A tryptophan on a helix, with lysines and arginines on the neighbouring turns, marks the site on this target, an ImmA/IrrE family metallo-endopeptidase from a Clostridiaceae bacterium. The binder is an antibody Fv. Every structure and outcome here reflects how a prediction model sees the interface, and none comes from an experiment.

Target sequence: MYERLLSEAEDNDLEVICQPLKGKIKGLYCDKVIVINSNLPTTAEKTCVLAEELGHYYTSCGNIIDTTDTSNRKQEVKARRWAAKRLVPLKSIISAFKASCRNMCEVAEYIGVTEEFLRQAFETYSHIYGIFKEYGRYVIYFDPPGVFEWRENG

Starting Fv: VH: QVQLLESGGGLVQPGRSLRLSCAASGFNFDDFNMHWVRQPPGKGLEWVSGSDFYGSRTVYADSVKGRFTISRDSAKNSLHLQMNSLRVEDTALYYCAKGDDLSSGDSDFSDVLDIWGQGTMVTVSS VL: AIRMTQSPSSLSASVGDRVTITCRASQSVGSSLNWYQQKPGKAPNLLIYAASSLQSGVPSRFSGSGSGTDFTLTISSLQPEDFATYYCQQTYRQPSTFGGGTKVEIK

In silico complex, binder last:
């Protein structure tokens, strides 16, 4: 996943730089440059950060710093939706439960994202679809998280 | 009730322009990608254009690229298709369709076209 | 653009028959393939998405299978309301493309 996202950034003429960043900053996006904190401990965390910064690229209407607090909040929501749908597609949630993942930690590990990112993805889907979404013969619940399979007529 | 209602079709000469509109209701318009699909009389479906829900990406079929422009108006919950330099082969019933971005994990987000309008007819002839 | 080829272009069948429609992509589309049904004078309706996921409200006699380049829509026991035209659609690579359609007619 991480290497696929790097290739996508390159295809859009985005420069991706890995270097130490101060404080709790995980990544930055500005003017077609993505910076990923080289101190991030796992590939899963780097993947999530890269997807979020790509989300800013794809959903940005201009300089994020130059607008109102409301406008900046809307851009963050759009970027997070992009990243969630890219890294945690609904079918991947079903695949994780079919692989006997029993909690959010195991699901996140199966998918290759952080548990924090996975929880944010479920929150995003809850805002879009409500309490649950049907996907084929499965039903995905977002709060509390769960997947079950139904059978027509019993 | 989720509904899509197209308008703006008609009879037009080659080289002229038309603007199609699609009024959306019964769902949160800003949460979903939107699409135009056309069907020439007696023929199959042809995807024309799509607009992502976040508004920064638009995509066009090769047959219309450079001539057609898709746009969204979130204030009015409407989708539009500006069709310039119309040709006889653009004659078709034009459908508006709601996307639902369902990914298989193999690609970028994929859209299902889960709700369709009834279409608006565009006829391009001399 | 990815070309989608449907077979057959038309077929005649009787109520109760098992019907199989195929869709072939010019390159791999993974599982990013949808099936639609269209009755005369009506807009298309979604049947199946992601190659094999049945849309809510669609009868279980419809099923989809395949991945990569070769996909199949099966109707296990044809009903009178199933006489229609069926389209596949790939959504793997933009621009999205439809197959040419398969018309299912009364024998």
């Amino acid at each position: 996943m991480y290497e696929r996202l790097l290739s996508e950034a390159e295809d859009n003429d985005l420069e991706v730089i890995c270097q130490p960043l101060k404080g709790k900053i995980k990544g930055l996006y500005c003017d077609k440059v993505i910076v990923i904190n080289s101190n991030l401990p796992t590939t899963a965390e780097k993947t999530c950060v890269l997807a979020e910064e790509l989300g800013h690229y794809y959903t940005s209407c201009g300089n994020i710093i130059d607008t109102t607090d409301t406008s900046n909040r809307k851009q963050e929501v759009k970027a997070r939706r992009w990243a969630a749908k890219r890294l945690v597609p609904l079918k991947s949630i079903i695949s994780a439960f079919k692989a006997s993942c029993r909690n959010m930690c195991e699901v996140a590990e199966y998918i290759g994202v952080t548990e924090e990112f996975l929880r944010q993805a479920f929150e995003t889907y809850s805002h879009i679809y409500g309490i649950f979404k049907e996907y084929g013969r499965y039903v995905i619940y977002f709060d509390p998280p769960g997947v079950f399979e139904w059978r027509e007529n019993g | 009730q989720v509904q899509l209602l197209e308008s703006g079709g008609g009879l037009v000469q080659p080289g002229r322009s038309l603007r199609l509109s699609c009024a959306a209701s019964g769902f949160n318009f800003d949460d979903f990608n939107m699409h135009w699909v056309r069907q020439p009389p007696g023929k199959g479906l042809e995807w024309v254009s799509g607009s992502d829900f976040y508004g920064s990406r638009t995509v066009y079929a090769d047959s219309v690229k450079g001539r057609f422009t898709i746009s969204r108006d979130s204030a009015k919950n409407s989708l539009h298709l500006q069709m310039n330099s119309l040709r006889v082969e653009d004659t078709a019933l034009y459908y508006c369709a709601k996307g639902d971005d369902l990914s298989s994990g193999d690609s970028d987000f994929s859209d299902v076209l889960d709700i369709w309008g009834q279409g608006t007819m565009v006829t391009v002839s001399s | 653009a990815i070309r989608m080829t449907q077979s057959p272009s038309s077929l005649s069948a009787s109520v109760g028959d098992r019907v199989t429609i195929t869709c072939r992509a010019s390159q791999s589309v993974g599982s990013s393939l949808n099936w639609y049904q269209q009755k005369p004078g009506k807009a298309p309706n979604l049947l199946i998405y992601a190659a094999s996921s049945l849309q809510s409200g669609v009868p279980s006699r419809f099923s989809g299978s395949g991945s990569g380049t070769d996909f199949t829509l099966t109707i296990s026991s044809l009903q009178p309301e199933d006489f229609a035209t069926y389209y596949c659609q790939q959504t793997y690579r933009q621009p999205s493309t439809f197959g040419g359609g398969t018309k299912v007619e009364i024998k």

Numbering is sequential along each chain, with no antibody scheme applied. At the start, heavy-chain Tyr54 rests against that tryptophan, target Trp82, while heavy-chain Asp31 and Asp100 form salt bridges with target Arg81 and Lys133, respectively. Heavy-chain Leu102 and light-chain Tyr49 and Ser53 gather around target Tyr135. Each design is built on and compared with the baseline, the best design so far.

Design 1 makes the light-chain edit p.Ser53Arg, in CDR-L2, and ranks far lower. The serine lies against target Tyr135, but with arginine the model cannot place the Fv reliably, so there are no new contacts to read. A long, positive side chain may be unwelcome near target Lys98 and Arg137.

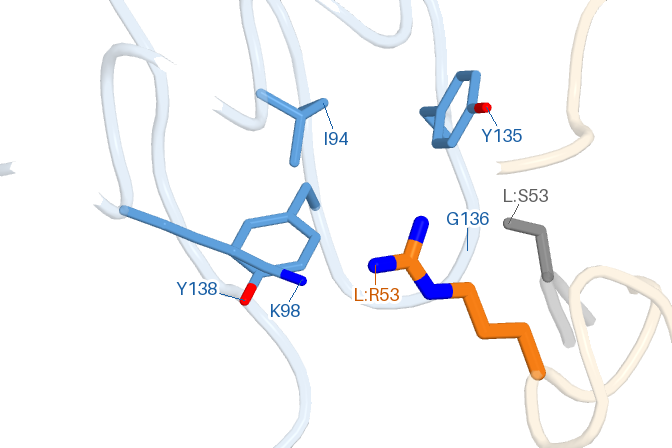
Light-chain p.Ser53Arg, with the old side chain in gray, the new one in orange, and target residues including Lys98, Tyr135 and Gly136 in blue. In every panel, a dashed line is a polar contact in that particular model; the description keeps to bonds found in a majority of the models.

Design 2 combines heavy-chain p.Ser104Ile, p.Gly105Pro and p.Phe109Tyr in CDR-H3, and the ranking is essentially unchanged. Only the glycine grazes the target beforehand, at Pro89, and none of the replacements holds a contact. The added bulk and stiffness seem to find nothing to work against.

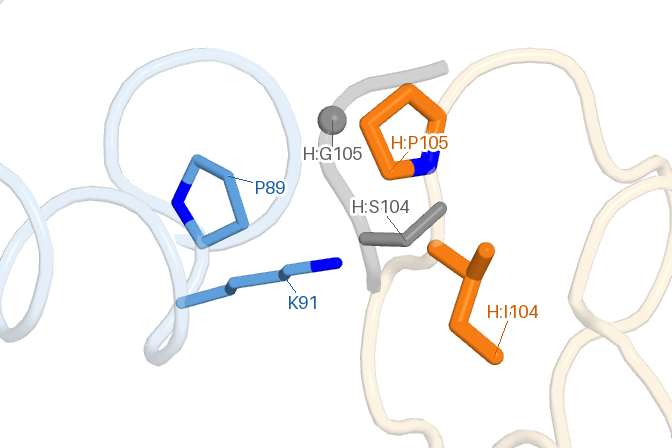
Heavy-chain p.Gly105Pro and p.Ser104Ile with target Pro89 and Lys91.

Design 3, heavy-chain p.Arg57Leu in CDR-H2, ranks lower. The arginine lies along target Tyr58, whereas leucine has no lasting partner. Arginine's reach and flat tip suit an aromatic ring, and the branched leucine is probably too short to take over.

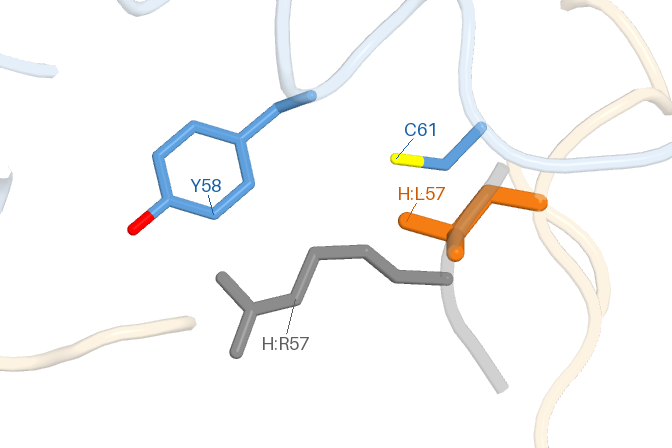
Heavy-chain p.Arg57Leu with target Tyr58 and Cys61.

With heavy-chain p.Phe32Tyr in CDR-H1, design 4 ranks lower than the baseline. The ring keeps target Ile128 and now also meets Tyr129, while heavy-chain Leu102 picks up target Lys133. These gains do not explain the drop. One possibility is that the added hydroxyl gives up water without finding a hydrogen bond in return.

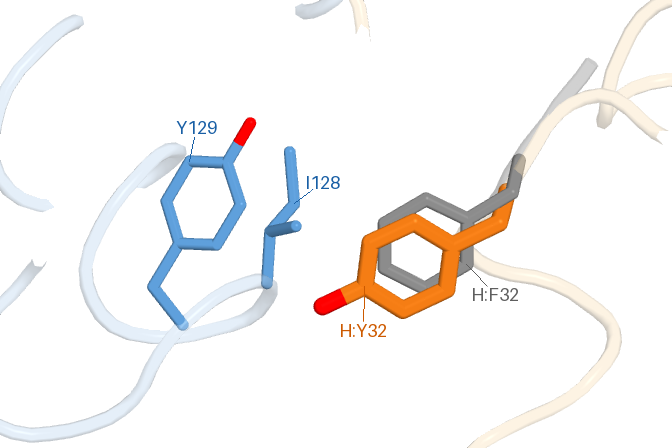
Heavy-chain p.Phe32Tyr with target Ile128 and Tyr129.

Design 5 carries heavy-chain p.Tyr54Arg in CDR-H2 and ranks far lower. The tyrosine nestles among target Thr59, Lys78 and Trp82, and the arginine variant yields no trustworthy arrangement of the complex. The likely cost is twofold: an aromatic ring disappears, and a positive charge arrives beside an already basic helix.

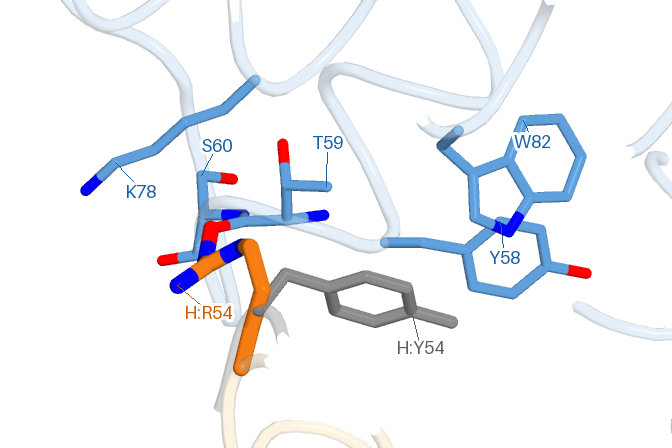
Heavy-chain p.Tyr54Arg with target residues including Thr59, Lys78 and Trp82.

Design 6 joins heavy-chain p.Tyr54Asp in CDR-H2 to p.Ser104Thr and p.Ser107Tyr in CDR-H3. It ranks lower. The aspartate forms a salt bridge with target Lys78, which heavy-chain Phe53 now touches too, but the tyrosine's contacts with target Thr59 and Trp82 are gone. Where neither serine has a regular partner, the threonine reaches target Lys91 and the new tyrosine skims Arg86. A matching charge may be poor compensation for the ring, although the edits are not tested apart.

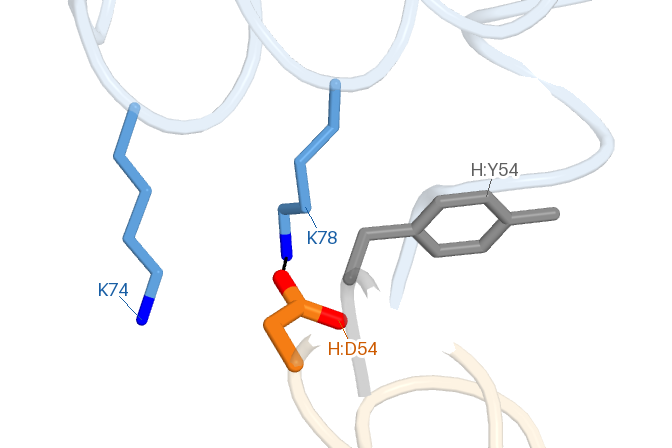
Heavy-chain p.Tyr54Asp with target Lys74 and Lys78, the old binder overlaid on the new pose.

Heavy-chain p.Ser56Phe in CDR-H2, with p.Asp101Gly and p.Asp106Gln in CDR-H3, gives design 7, which ranks lower. The serine's hydrogen bond to the backbone of target Tyr58 gives way to ring contacts with Tyr58, Thr59 and Trp82. The Fv shifts: heavy-chain Tyr54 loses target Thr59 and Trp82, and heavy-chain Arg57 leaves target Tyr58 and nears the similarly charged Arg86. The glycine loses the aspartate's contact with target Lys85 and only brushes Leu90 and Tyr129, while the glutamine just reaches target Arg4. The phenylalanine may be displacing its own neighbours, but the lost acids could matter as much.

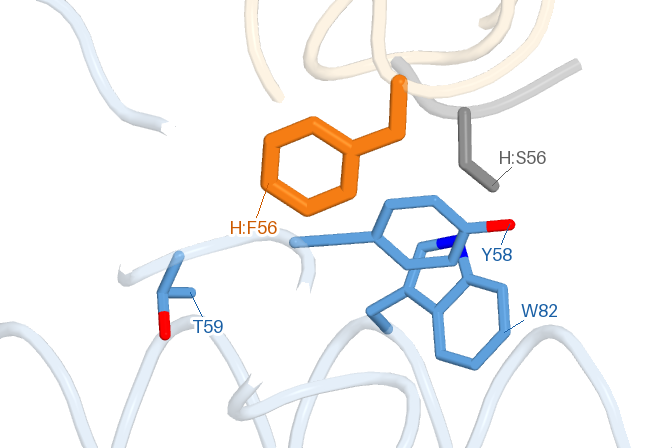
Heavy-chain p.Ser56Phe with target Tyr58, Thr59 and Trp82, the old binder overlaid on the new pose.

Design 8 introduces heavy-chain p.Leu102Phe in CDR-H3 and comes out lower in the ranking. Leucine leans on target Tyr135, and phenylalanine adds Lys133. Elsewhere, heavy-chain Asp106 gains a salt bridge with target Arg4, while heavy-chain Arg57 parts from target Tyr58. The larger ring may unsettle the wider fit, though these mixed changes leave the cause open.

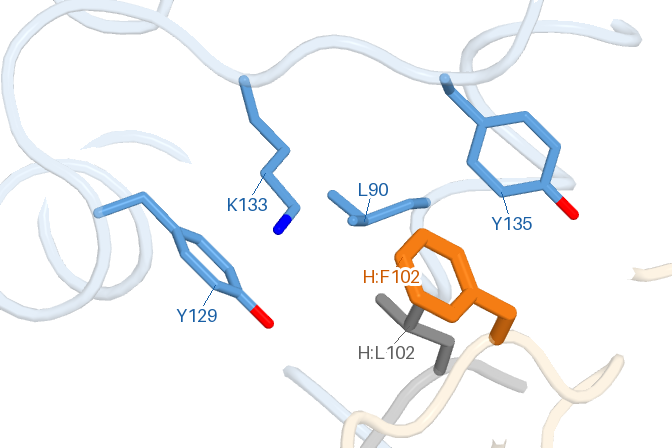
Heavy-chain p.Leu102Phe with target Leu90, Tyr129, Lys133 and Tyr135.

Design 9, heavy-chain p.Leu102Ile at the same position, ranks about level with the baseline. Isoleucine retains target Tyr135 and also touches Leu90. Taken with the phenylalanine result, this suggests that an aliphatic side chain of leucine's size is enough here. Leucine stays.

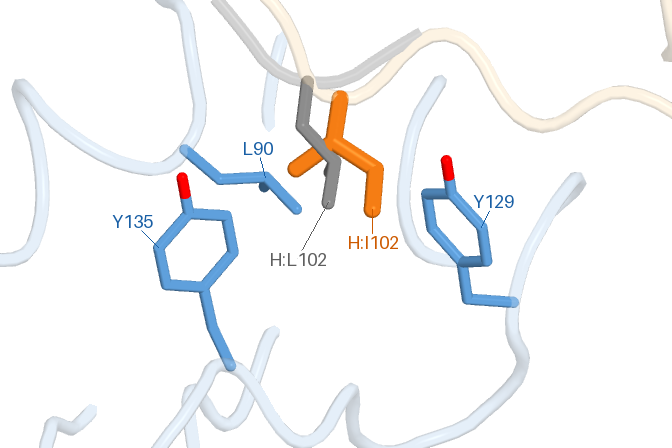
Heavy-chain p.Leu102Ile with target Leu90, Tyr129 and Tyr135.

Design 10 brings together heavy-chain p.Arg57Met in CDR-H2, heavy-chain p.Asp101Tyr in CDR-H3 and light-chain p.Leu54Thr in CDR-L2, and it ranks far lower. In the baseline, the arginine meets target Tyr58, the aspartate lies against Lys85, and the leucine is at the very edge of Gly136. The variant has no dependable modelled position. Replacing a small acid beside a lysine with a bulky ring is a plausible cause, but no single edit can be blamed.

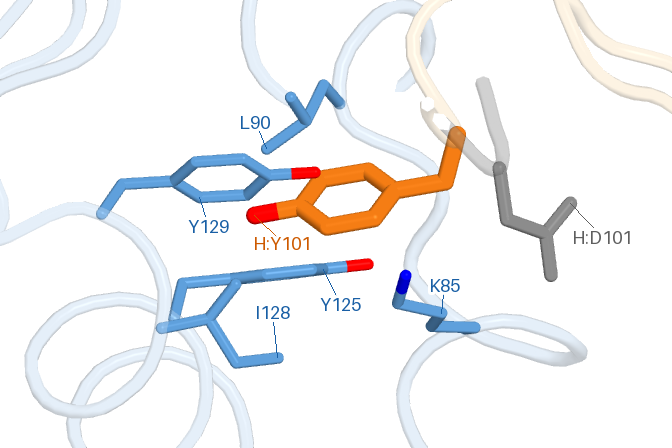
Heavy-chain p.Asp101Tyr with target residues including Lys85, Leu90 and Tyr129, the variant overlaid on the earlier design's pose.

In design 11, light-chain p.Ser31Gly in CDR-L1 leaves the ranking about where it is. The serine's faint contact with target Lys91 disappears, and heavy-chain Tyr54 slips off target Trp82, without an evident cost. The starting Fv is still the baseline.

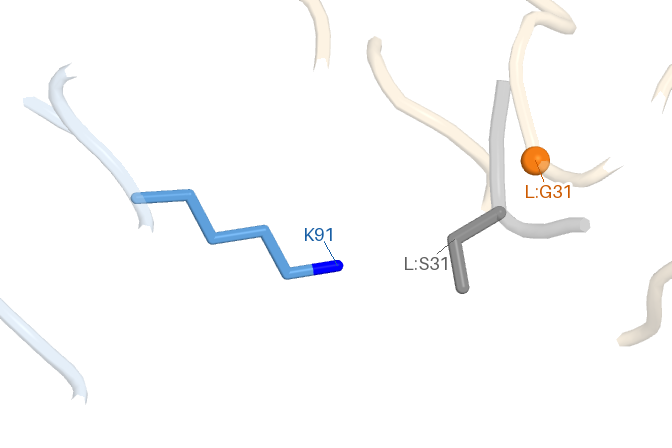
Light-chain p.Ser31Gly with target Lys91.

Design 12 makes the heavy-chain edit p.Asp52Glu, in CDR-H2, and ranks higher. Aspartate has no stable partner, whereas glutamate, longer by a methylene, forms a salt bridge with target Arg86. The Fv settles differently. Heavy-chain Asp31 gains a backbone hydrogen bond to target Lys85, heavy-chain Phe53 moves from target Arg81 to Trp82, and heavy-chain Ser56 closes on target Tyr58. Heavy-chain Arg57 and Asp100 give up their close fit against target Tyr58 and Tyr129, respectively. Since the charge is unchanged, the benefit probably comes from reach and the repositioning it allows. This becomes the baseline.

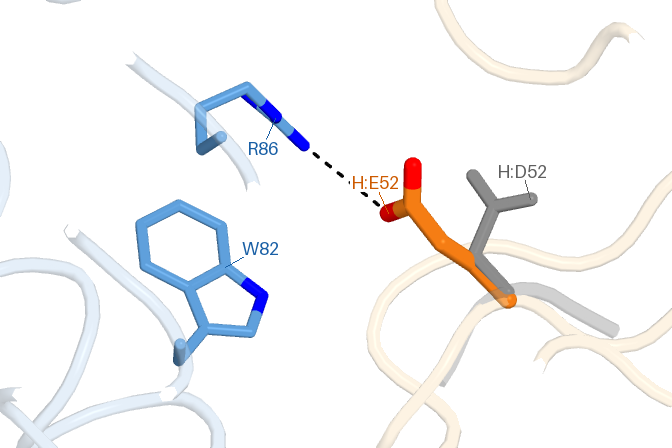
Heavy-chain p.Asp52Glu with target Trp82 and Arg86, the old binder overlaid on the new pose.

Light-chain p.Tyr92Arg in CDR-L3 puts design 13 roughly on a par with the baseline. Neither side chain engages the target, which may be why an added positive charge is tolerated here. The edit is not kept.

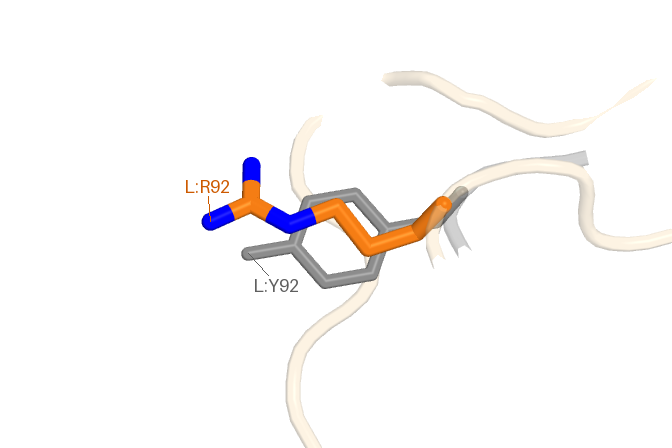
Light-chain p.Tyr92Arg, with no target residue near enough to draw.

Design 14 combines heavy-chain p.Ser103Gly and p.Ser104Asp in CDR-H3 with light-chain p.Ser53Phe in CDR-L2. It ranks higher. The glycine preserves the serine's backbone hydrogen bond to target Tyr135, which needs no side chain. The aspartate loses a glancing contact with that tyrosine and has no settled partner in this model. The light-chain serine by now only grazes target Gly136, whereas phenylalanine lies across Gly136 and Arg137. Heavy-chain Asp101 also gains a hydrogen bond to the backbone of target Leu90, and heavy-chain Leu102 loses target Lys133. Better coverage of the target loop, a more flexible CDR-H3 or added negative charge could each contribute. All three edits pass into the baseline together.

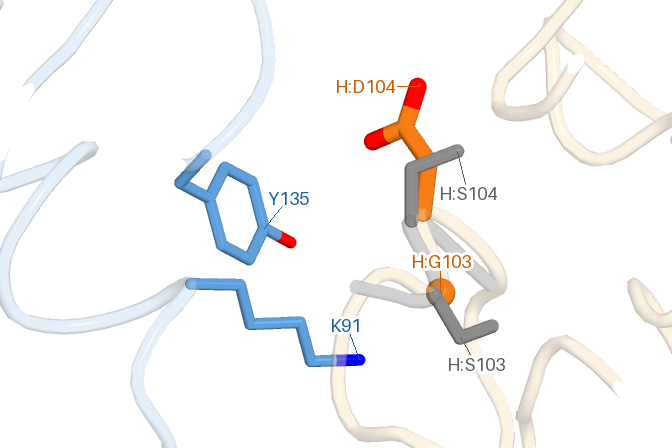
Heavy-chain p.Ser103Gly and p.Ser104Asp with target Lys91 and Tyr135.

With heavy-chain p.Phe53Val, p.Ser56Leu and p.Arg57Trp, all in CDR-H2, design 15 ranks lower. The phenylalanine sits against target Trp82 and Lys85, and valine holds neither. Leucine keeps target Tyr58 but loses the serine's contact and hydrogen bond with Trp82. The new tryptophan removes a positive charge from beside target Arg86 yet finds no partner. As the Fv moves, CDR-H3 gains contacts with target Tyr129, Tyr135 and Arg86, but heavy-chain Asp31 loses target Lys85 and Ile128, and heavy-chain Tyr54 loses target Trp82. The collective retreat from Trp82 is a reasonable explanation.

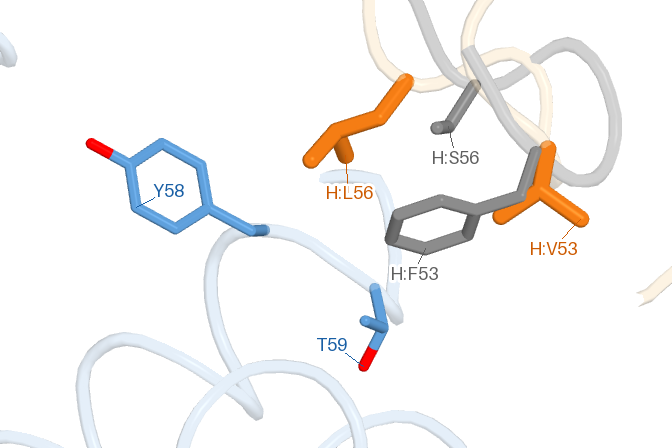
Heavy-chain p.Ser56Leu and p.Phe53Val with target Tyr58 and Thr59, the old binder overlaid on the new pose.

Design 16, heavy-chain p.Ser56Gly in CDR-H2, ranks higher. The serine touches target Tyr58 and hydrogen-bonds to Trp82, while glycine only skims them. Around it, heavy-chain Glu52 gains a hydrogen bond to target Trp82, heavy-chain Arg57 returns to target Tyr58, and heavy-chain Asp30 forms a salt bridge with target Lys78. In exchange, heavy-chain Asp31, Tyr54 and Asp101 lose their respective links to target Arg81, Thr59 and the Leu90 backbone. Glycine's small size and backbone freedom may let its neighbours seat better. The edit is kept.

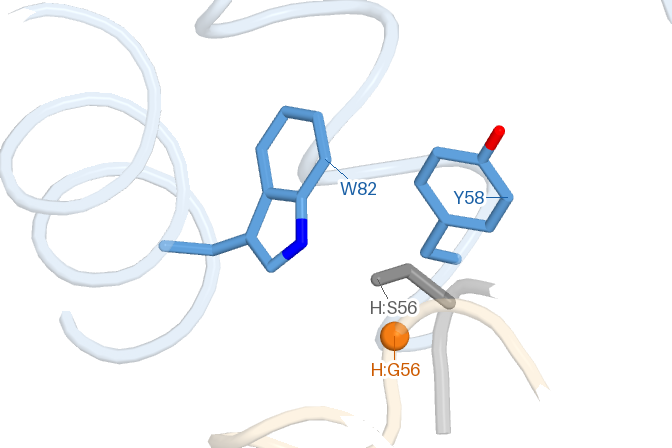
Heavy-chain p.Ser56Gly with target Tyr58 and Trp82.

Design 16 is the best overall, ranking far higher than the start, and its interface is predicted with confidence. It carries heavy-chain p.Asp52Glu, p.Ser56Gly, p.Ser103Gly and p.Ser104Asp, plus light-chain p.Ser53Phe.

Final Fv: VH: QVQLLESGGGLVQPGRSLRLSCAASGFNFDDFNMHWVRQPPGKGLEWVSGSEFYGGRTVYADSVKGRFTISRDSAKNSLHLQMNSLRVEDTALYYCAKGDDLGDGDSDFSDVLDIWGQGTMVTVSS VL: AIRMTQSPSSLSASVGDRVTITCRASQSVGSSLNWYQQKPGKAPNLLIYAASFLQSGVPSRFSGSGSGTDFTLTISSLQPEDFATYYCQQTYRQPSTFGGGTKVEIK

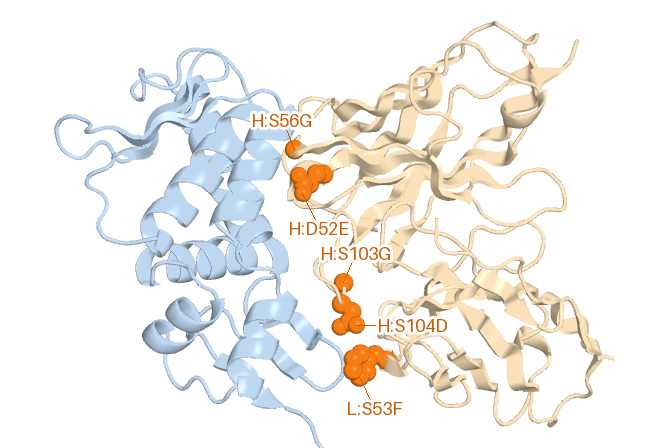
The whole final complex, with the target in pale blue, the binder in pale orange and the side chains that differ from the start as orange spheres.

For this target, the predictions favor aromatic rings around Trp82 and acids facing the basic surface nearby. Heavy-chain Phe53 and Tyr54 cover target Trp82 and the adjoining Lys78, Arg81 and Lys85. Beside them, the preferred heavy-chain residues are glutamate at 52, glycine at 56 and arginine at 57, which reaches target Tyr58 despite lying near Arg86. In the final model, heavy-chain Asp30, Asp100, Asp101 and Asp104 pair with target Lys78, Lys133, Lys85 and Lys91, respectively, although none is tested alone. Heavy-chain Phe32 covers target Ile128 and Tyr129, and leucine or isoleucine at heavy-chain 102 suits target Tyr135. Light-chain Tyr49 and Phe53 meet the target loop at Gly136.

The predictions disfavor arginine at heavy-chain 54 or light-chain 53, and, in the heavy chain, leucine at 57, tyrosine at 32 and phenylalanine at 102. Bulk at heavy-chain 56 and loss of heavy-chain Phe53 or Asp101 are also suspect, though seen only in combined edits. Extra contacts alone do not reliably lift a design, and the predictions appear to favor side chains that leave their neighbours room to fit.